Nanobody variants against a plasmid maintenance system killer protein

The target was a plasmid maintenance system killer protein from Pseudomonadota, or possibly one domain of it: MKIRNVVHKGLRRFIEVDDESGLQPAVVAKVRRIVSFLQDMEREDELRTVASWKAHMLTGDRKGTWSLFVTKNWRMTFRIDRDEIEIIDLDYEDYH

The starting binder was a nanobody of 124 residues: QVQLVESGGGLVQAGGSLRLSCAASGFTLDDSIMAWFRRAPGKEREFVAAIDPSGIITFYTDSVKGRFTISRDHAKNTVSLQMNSLRPEDTAVYYCAAATMFIEDGRTKFKVYWGQGTRVTVSA

Structure prediction before any mutation:
């Protein structure tokens, strides 16, 4: 799917110009795999095929947002525009 | 031509067992994450189980933990789902999926392949 926008500045630089400086070195390989998967993904339910990412939709005020596990402290989150078939608000979030 | 073909579905009484199999042709599953999904009548397709390329790391949806076991056989190029203690709620069409990673032009690429499904019916 096309990635429409990226919220996290370090993640945006990584995706746009392959600048890893905004991400911890330990997560770069996993973040690269997740981004590549999102770019190649054709259907929303494909997210759950990589079970180690623990793909799930958030609840409550964040209903409609997907969350992927990166580390115990960090998640990648995004929404999917089902009309345009695009990823929106791709972010890299601290999880508590 | 790349294909995933499920087999082993059928009718079984509650408390019974079935073993589903998924065979790949046109590619090897060695580097694929394999998964089973199911779609019950009137519901969306849901995740059931997954197994990593090594065959060691497995994941299950909560409703099947302790009853279902996913396994893979690299020599036969297959993945299996052993379903024990079946319940009427397990009635669904079961789909095999392969999330395959490959290198194209020096870049990591992903493709997810789906089987056509095998029907499982669990009678009370």

The site was a largely helical stretch of the target, from about R32 to A55, mixing charged side chains with nonpolar ones such as F37, M41 and V50. The nanobody met it with its three variable loops (CDR1, CDR2 and CDR3) and part of its framework. Numbering is sequential along each chain and follows no antibody scheme.

All structures and changes in binding were computed, not measured. Each step altered the incumbent, the best design up to that point, and was compared with it.

In step 1, M34→L + V112→F was predicted to boost binding. Binder position 34, in CDR1, had no steady target contact before or after. In CDR3, V112 had rested against target F37 and E46, and the larger phenylalanine also reached D40 and M41. Elsewhere, binder T108 and W114 gained hydrogen bonds to target S36 and E46, while binder K111 lost its salt bridge to target E42. Broader packing was a plausible cause, but the two substitutions came together and shared the credit. Both entered the incumbent.

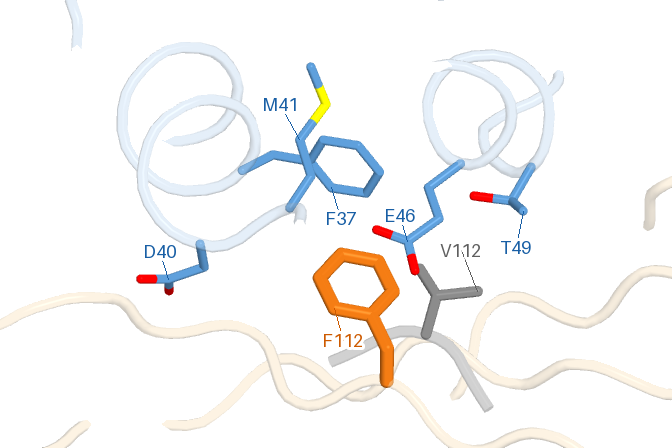
V112→F, with the old side chain gray, the new one orange and target F37, D40, M41, E46 and T49 blue. These views use one predicted model apiece and draw its polar contacts as dashes; a bond that most other predictions lack is treated as absent in the text.

On the prediction for step 2, F110→V would make binding far weaker. In CDR3, F110 had lain against target S36 and F37, with a backbone hydrogen bond to D40. The variant could not be placed reliably on the target, perhaps because a short, branched side chain could not replace the ring's broad surface. F110 stayed.

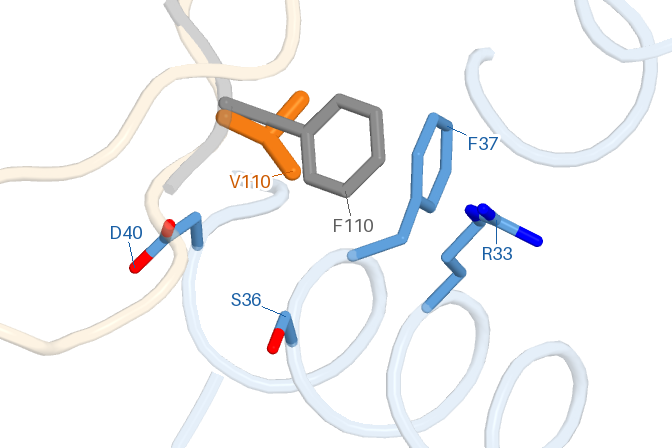
F110→V beside target R33, S36, F37 and D40.

Step 3, F112→G, sent predicted affinity sharply down. Glycine left no side chain to cover target F37, D40, M41 and E46, and no trustworthy complex emerged. Lost packing and a more flexible loop could both have contributed. The incumbent was unchanged.

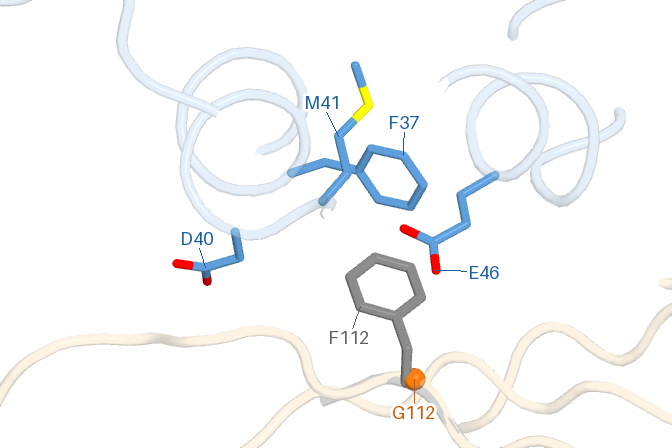
F112→G laid onto the earlier design's pose, with target F37, D40, M41 and E46.

In step 4, I57→S was predicted to leave binding about the same. The CDR2 isoleucine had only grazed target A51, and serine made no lasting contact, so there was apparently little to lose. I57 was retained.

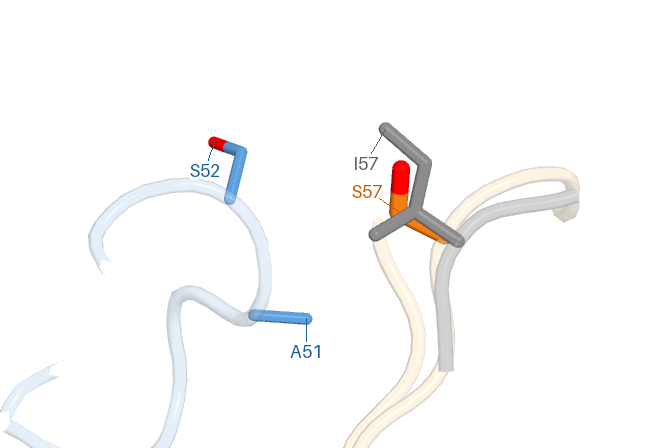
I57→S near target A51 and S52.

As modelled in step 5, F112→Y would make binding much weaker. Tyrosine added only a hydroxyl to the ring lying against target F37, D40, M41 and E46, yet the binding arrangement became uncertain. That hydroxyl may have lacked room, or been buried without a good hydrogen-bond partner. It was not carried forward.

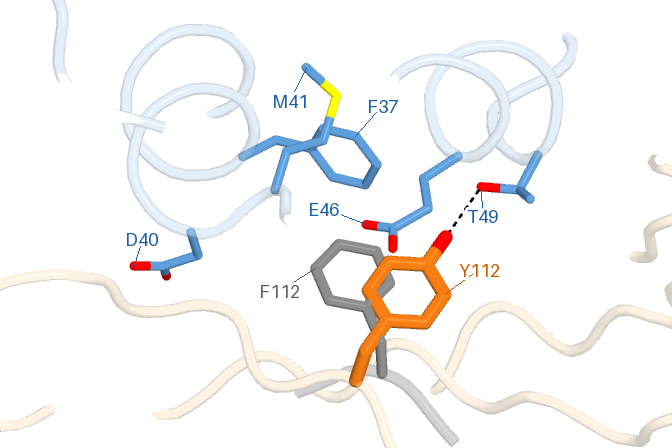
F112→Y among target F37, D40, M41, E46 and T49.

For step 6, F112→L, computed affinity fell steeply. Again there was no dependable complex to inspect. Leucine is hydrophobic like phenylalanine, but branched where the ring is flat, suggesting that hydrophobicity alone did not satisfy the patch around target F37 and M41. The incumbent kept F112.

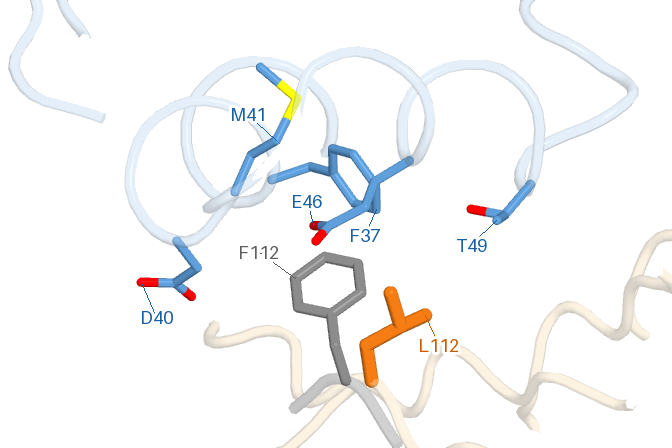
F112→L among target F37, D40, M41, E46 and T49.

In step 7, T108→I was predicted to strengthen binding. This CDR3 position kept its packing and backbone hydrogen bond with target S36, and isoleucine also reached target R32. Arginine has a hydrocarbon stem beneath its charged tip, which may explain why a nonpolar neighbour suited it. I108 joined the incumbent.

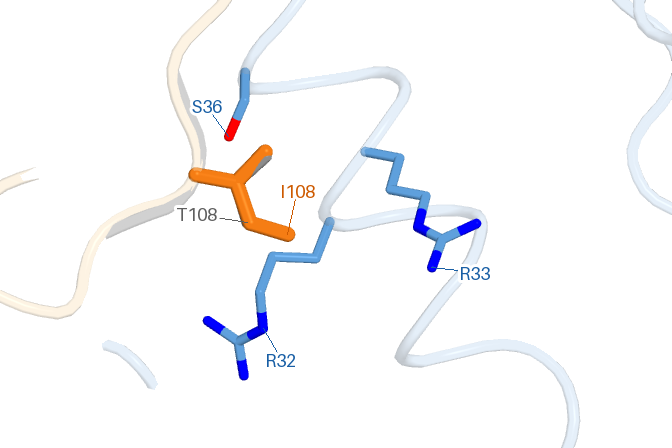
T108→I beside target R32, R33 and S36.

On the prediction for step 8, I108→Y would make binding weaker. Tyrosine lay against target R32 and R33 and kept the backbone bond to S36, but no longer packed against that serine. Binder W114 also lost its packing and hydrogen bond with target E46, so the bulky ring may have shifted the wider interface. I108 stayed.

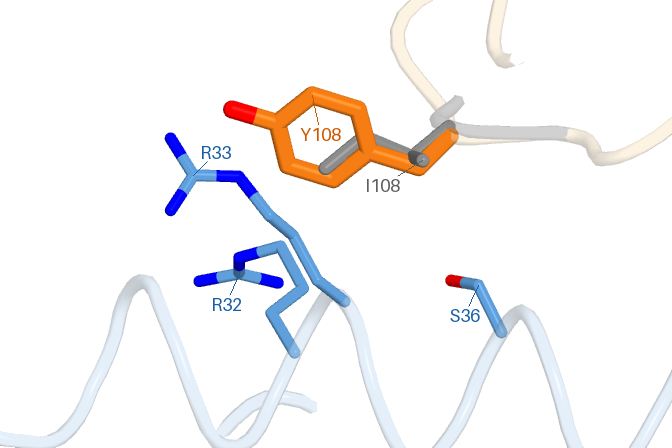
I108→Y beside target R32, R33 and S36.

Step 9, F110→W, moved predicted affinity up. Tryptophan preserved the contacts with target S36, F37 and D40, extended to V50 and W53, and formed a hydrogen bond to the backbone of R33. Its larger ring system carries an NH donor that phenylalanine lacks, so the gain plausibly came from both added surface and a polar anchor. W110 was carried forward.

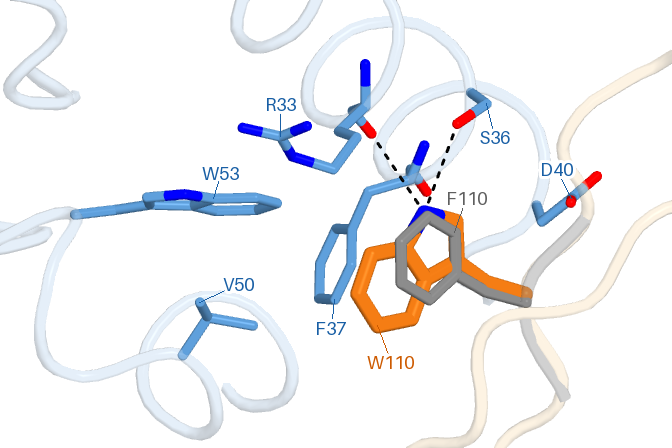
F110→W with target R33, S36, F37, D40, V50 and W53.

In step 10, I33→N was predicted to boost binding greatly. The CDR1 isoleucine had touched target V50, whereas asparagine met both T49 and V50. In CDR2, binder A50 and I57 settled against target A51, and I57 against S52 too, while the framework lost contacts with target T49 and E46. A compact polar residue may have let the loops sit closer, though the contacts did not fully explain so large a gain. N33 entered the incumbent.

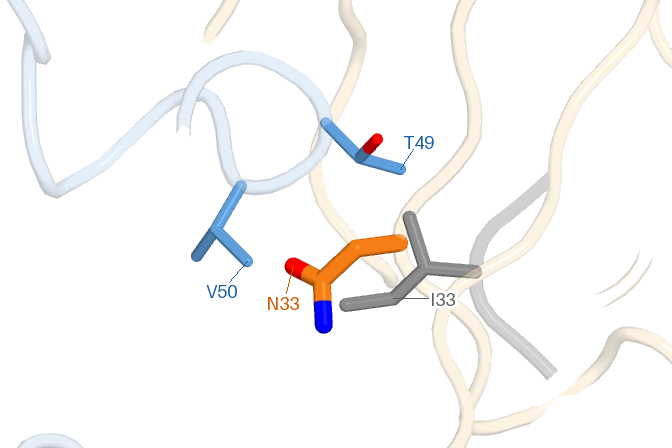
I33→N beside target T49 and V50.

As computed in step 11, L34→F + I51→Y would make binding weaker. Binder position 34 only brushed target T49, and CDR2 position 51 only brushed target A51, before and after. Binder N33 and A99 lost their packing on target T49, while binder F37 gained it. The larger rings may have disturbed the nanobody's own packing, but neither could be blamed alone. Both were dropped.

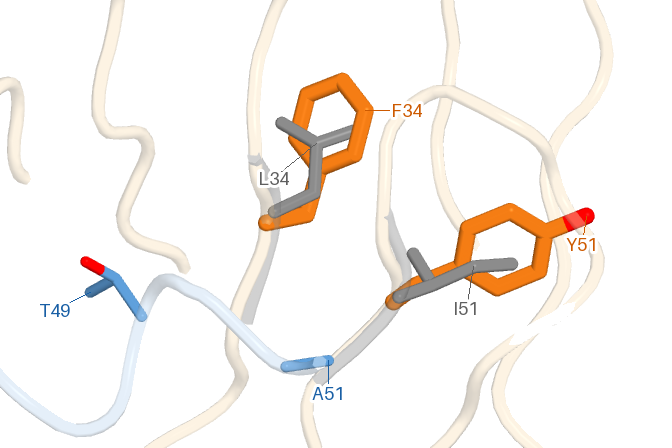
L34→F + I51→Y near target T49 and A51.

For step 12, L34→K, predicted affinity was essentially flat. Lysine, like leucine, scarcely reached target T49. The surrounding contacts shifted just as in step 11, so that shift alone probably did not account for the earlier decline. The incumbent kept L34.

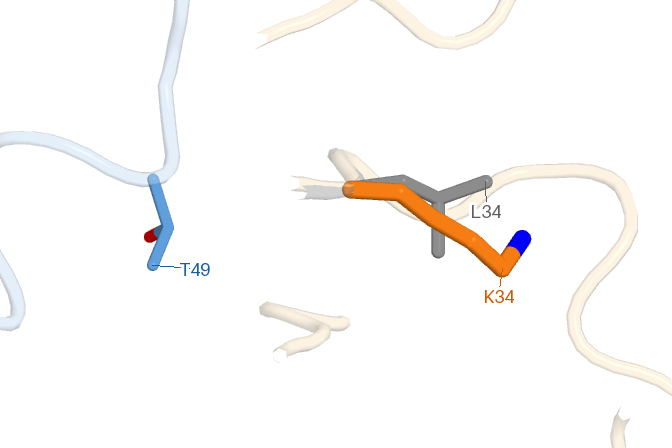
L34→K near target T49.

In step 13, T100→E + K109→R was not predicted to alter binding appreciably. Within CDR3, position 100 had no stable target contact in either form. K109 had made only glancing contact with target D40, whereas arginine packed against it and formed a salt bridge. Such bridges can yield little, because both charges give up favourable interactions with water. Neither substitution was kept.

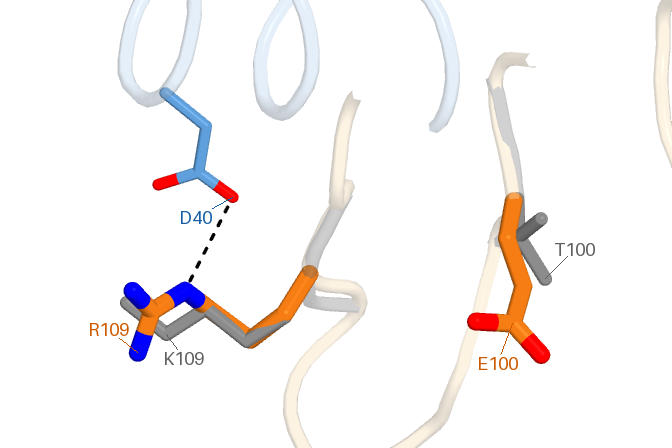
T100→E + K109→R with target D40.

On the prediction for step 14, N33→D + F59→W would make binding little different. Aspartate, close to asparagine in shape, still met target T49 and V50. In CDR2, tryptophan covered target A51 and K54 as phenylalanine had. The added charge and bulk found no new partners, and the incumbent stood.

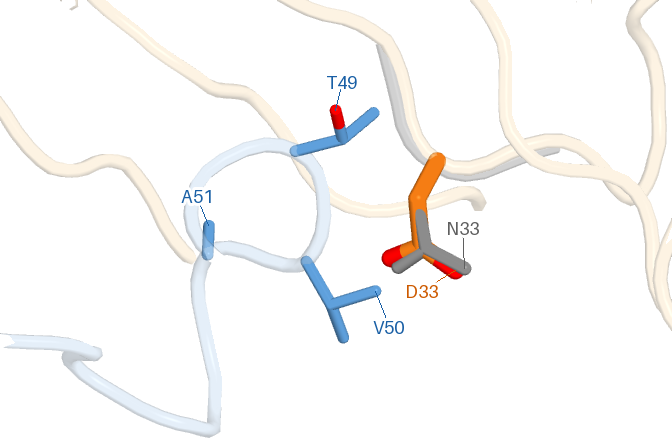
N33→D near target T49, V50 and A51.

Step 15, L34→K + F112→V, left computed affinity roughly level. Binder position 34 stayed at the fringe of target T49, while valine held target F37 and E46 but gave up D40 and M41. Since L34→K alone had been neutral, valine appeared adequate in this incumbent, a caution against crediting step 1 wholly to phenylalanine. The contacts did not explain why valine was tolerated when leucine had not been, although the binder had changed in between. The pair was not adopted.

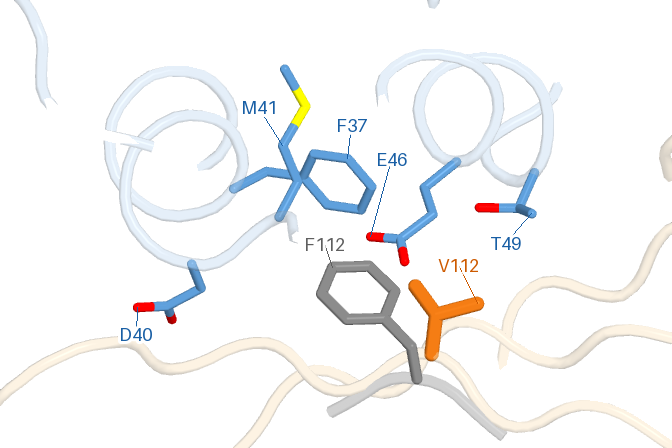
F112→V among target F37, D40, M41, E46 and T49.

In step 16, A99→H was predicted to reduce binding severely. The small CDR3 alanine had sat against target T49. Histidine kept that contact, added a hydrogen bond to it and reached target E46, so the contacts alone did not explain the loss. Crowding, or the cost of burying a polar ring, may have outweighed the additions. A99 remained.

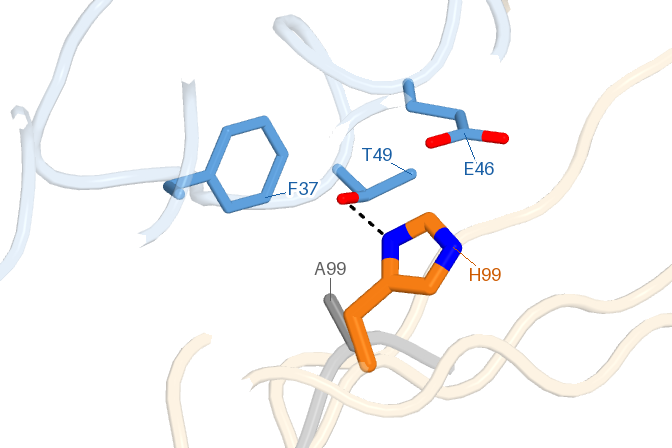
A99→H beside target F37, E46 and T49.

As modelled in step 17, M101→Q + W110→F would leave binding much as it was. In CDR3, glutamine replaced methionine's packing on target R33 with a hydrogen bond. Phenylalanine kept target S36, F37 and D40 but lost W53 and the bond to the R33 backbone. Given step 9, glutamine may have offset the loss of tryptophan, but it was never tested alone. The incumbent kept M101 and W110.

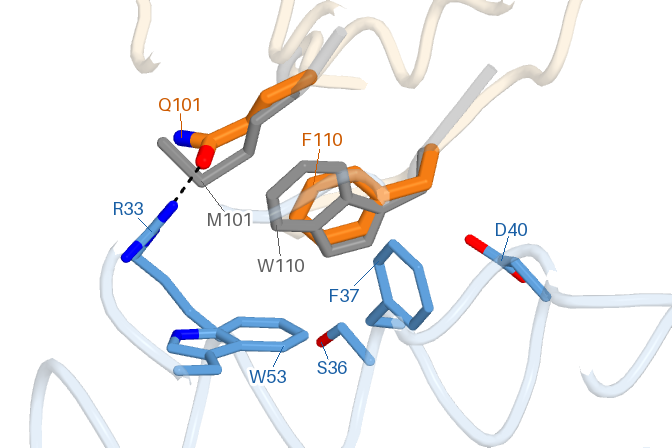
M101→Q + W110→F with target R33, S36, F37, D40 and W53.

For step 18, T100→Q, predicted affinity hardly moved. Neither side chain engaged the target steadily, as had also been true of glutamate at this CDR3 position. T100 stayed.

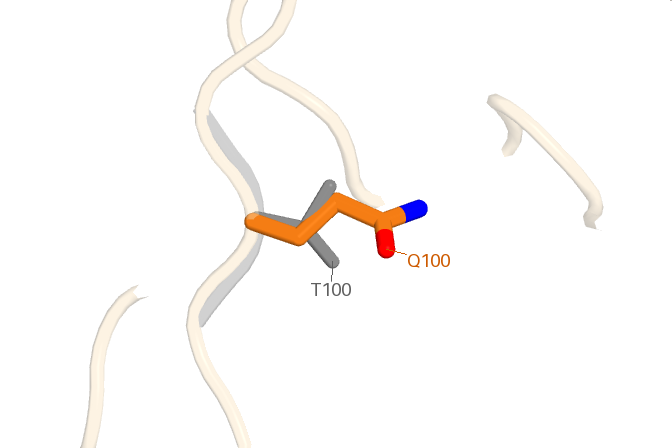
T100→Q, with no target residue close enough to be drawn.

In step 19, I108→L was predicted to make no real difference to binding. Both isomers lay against target R32, R33 and S36, suggesting that this spot accepted a medium-sized aliphatic side chain with either branching pattern. I108 was retained.

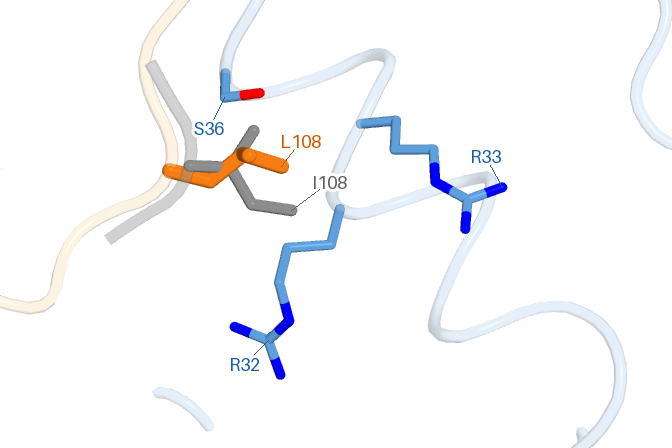
I108→L beside target R32, R33 and S36.

The best design overall was the incumbent from step 10, carrying I33→N + M34→L + T108→I + F110→W + V112→F. It was predicted to bind far better than the start, and its interface was modelled with confidence.

Its sequence was: QVQLVESGGGLVQAGGSLRLSCAASGFTLDDSNLAWFRRAPGKEREFVAAIDPSGIITFYTDSVKGRFTISRDHAKNTVSLQMNSLRPEDTAVYYCAAATMFIEDGRIKWKFYWGQGTRVTVSA

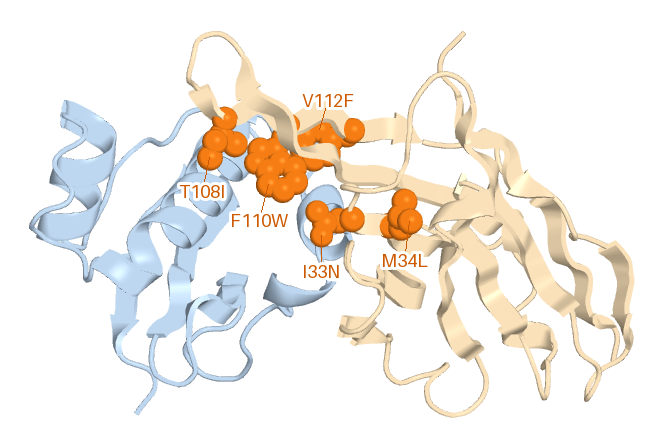
The whole final complex, with the target pale blue, the binder pale orange and the side chains that differ from the start as orange spheres.

Taken together, the predictions favoured a binder whose CDR3 packed closely along the target from R32 to E46. Binder position 108 did best with isoleucine or leucine against target R32, R33 and S36. Position 110 called for an aromatic ring over target S36 and F37, with tryptophan ahead of phenylalanine when compared alone. Position 112 suited phenylalanine against target F37, D40, M41 and E46, although valine served in a later background. Around target T49 and V50, the predictions favoured a compact polar residue at binder position 33, asparagine or apparently aspartate, and alanine over histidine at 99.

The choices to avoid, on these predictions, were valine at binder position 110, glycine, leucine or tyrosine at 112, histidine at 99, tyrosine at 108, and the aromatic pair at 34 and 51. The substitutions tried at 57, 59, 100 and 109 offered little. Side chains that fitted the existing surface appeared to matter more to predicted binding than simply adding a hydrogen bond or a salt bridge.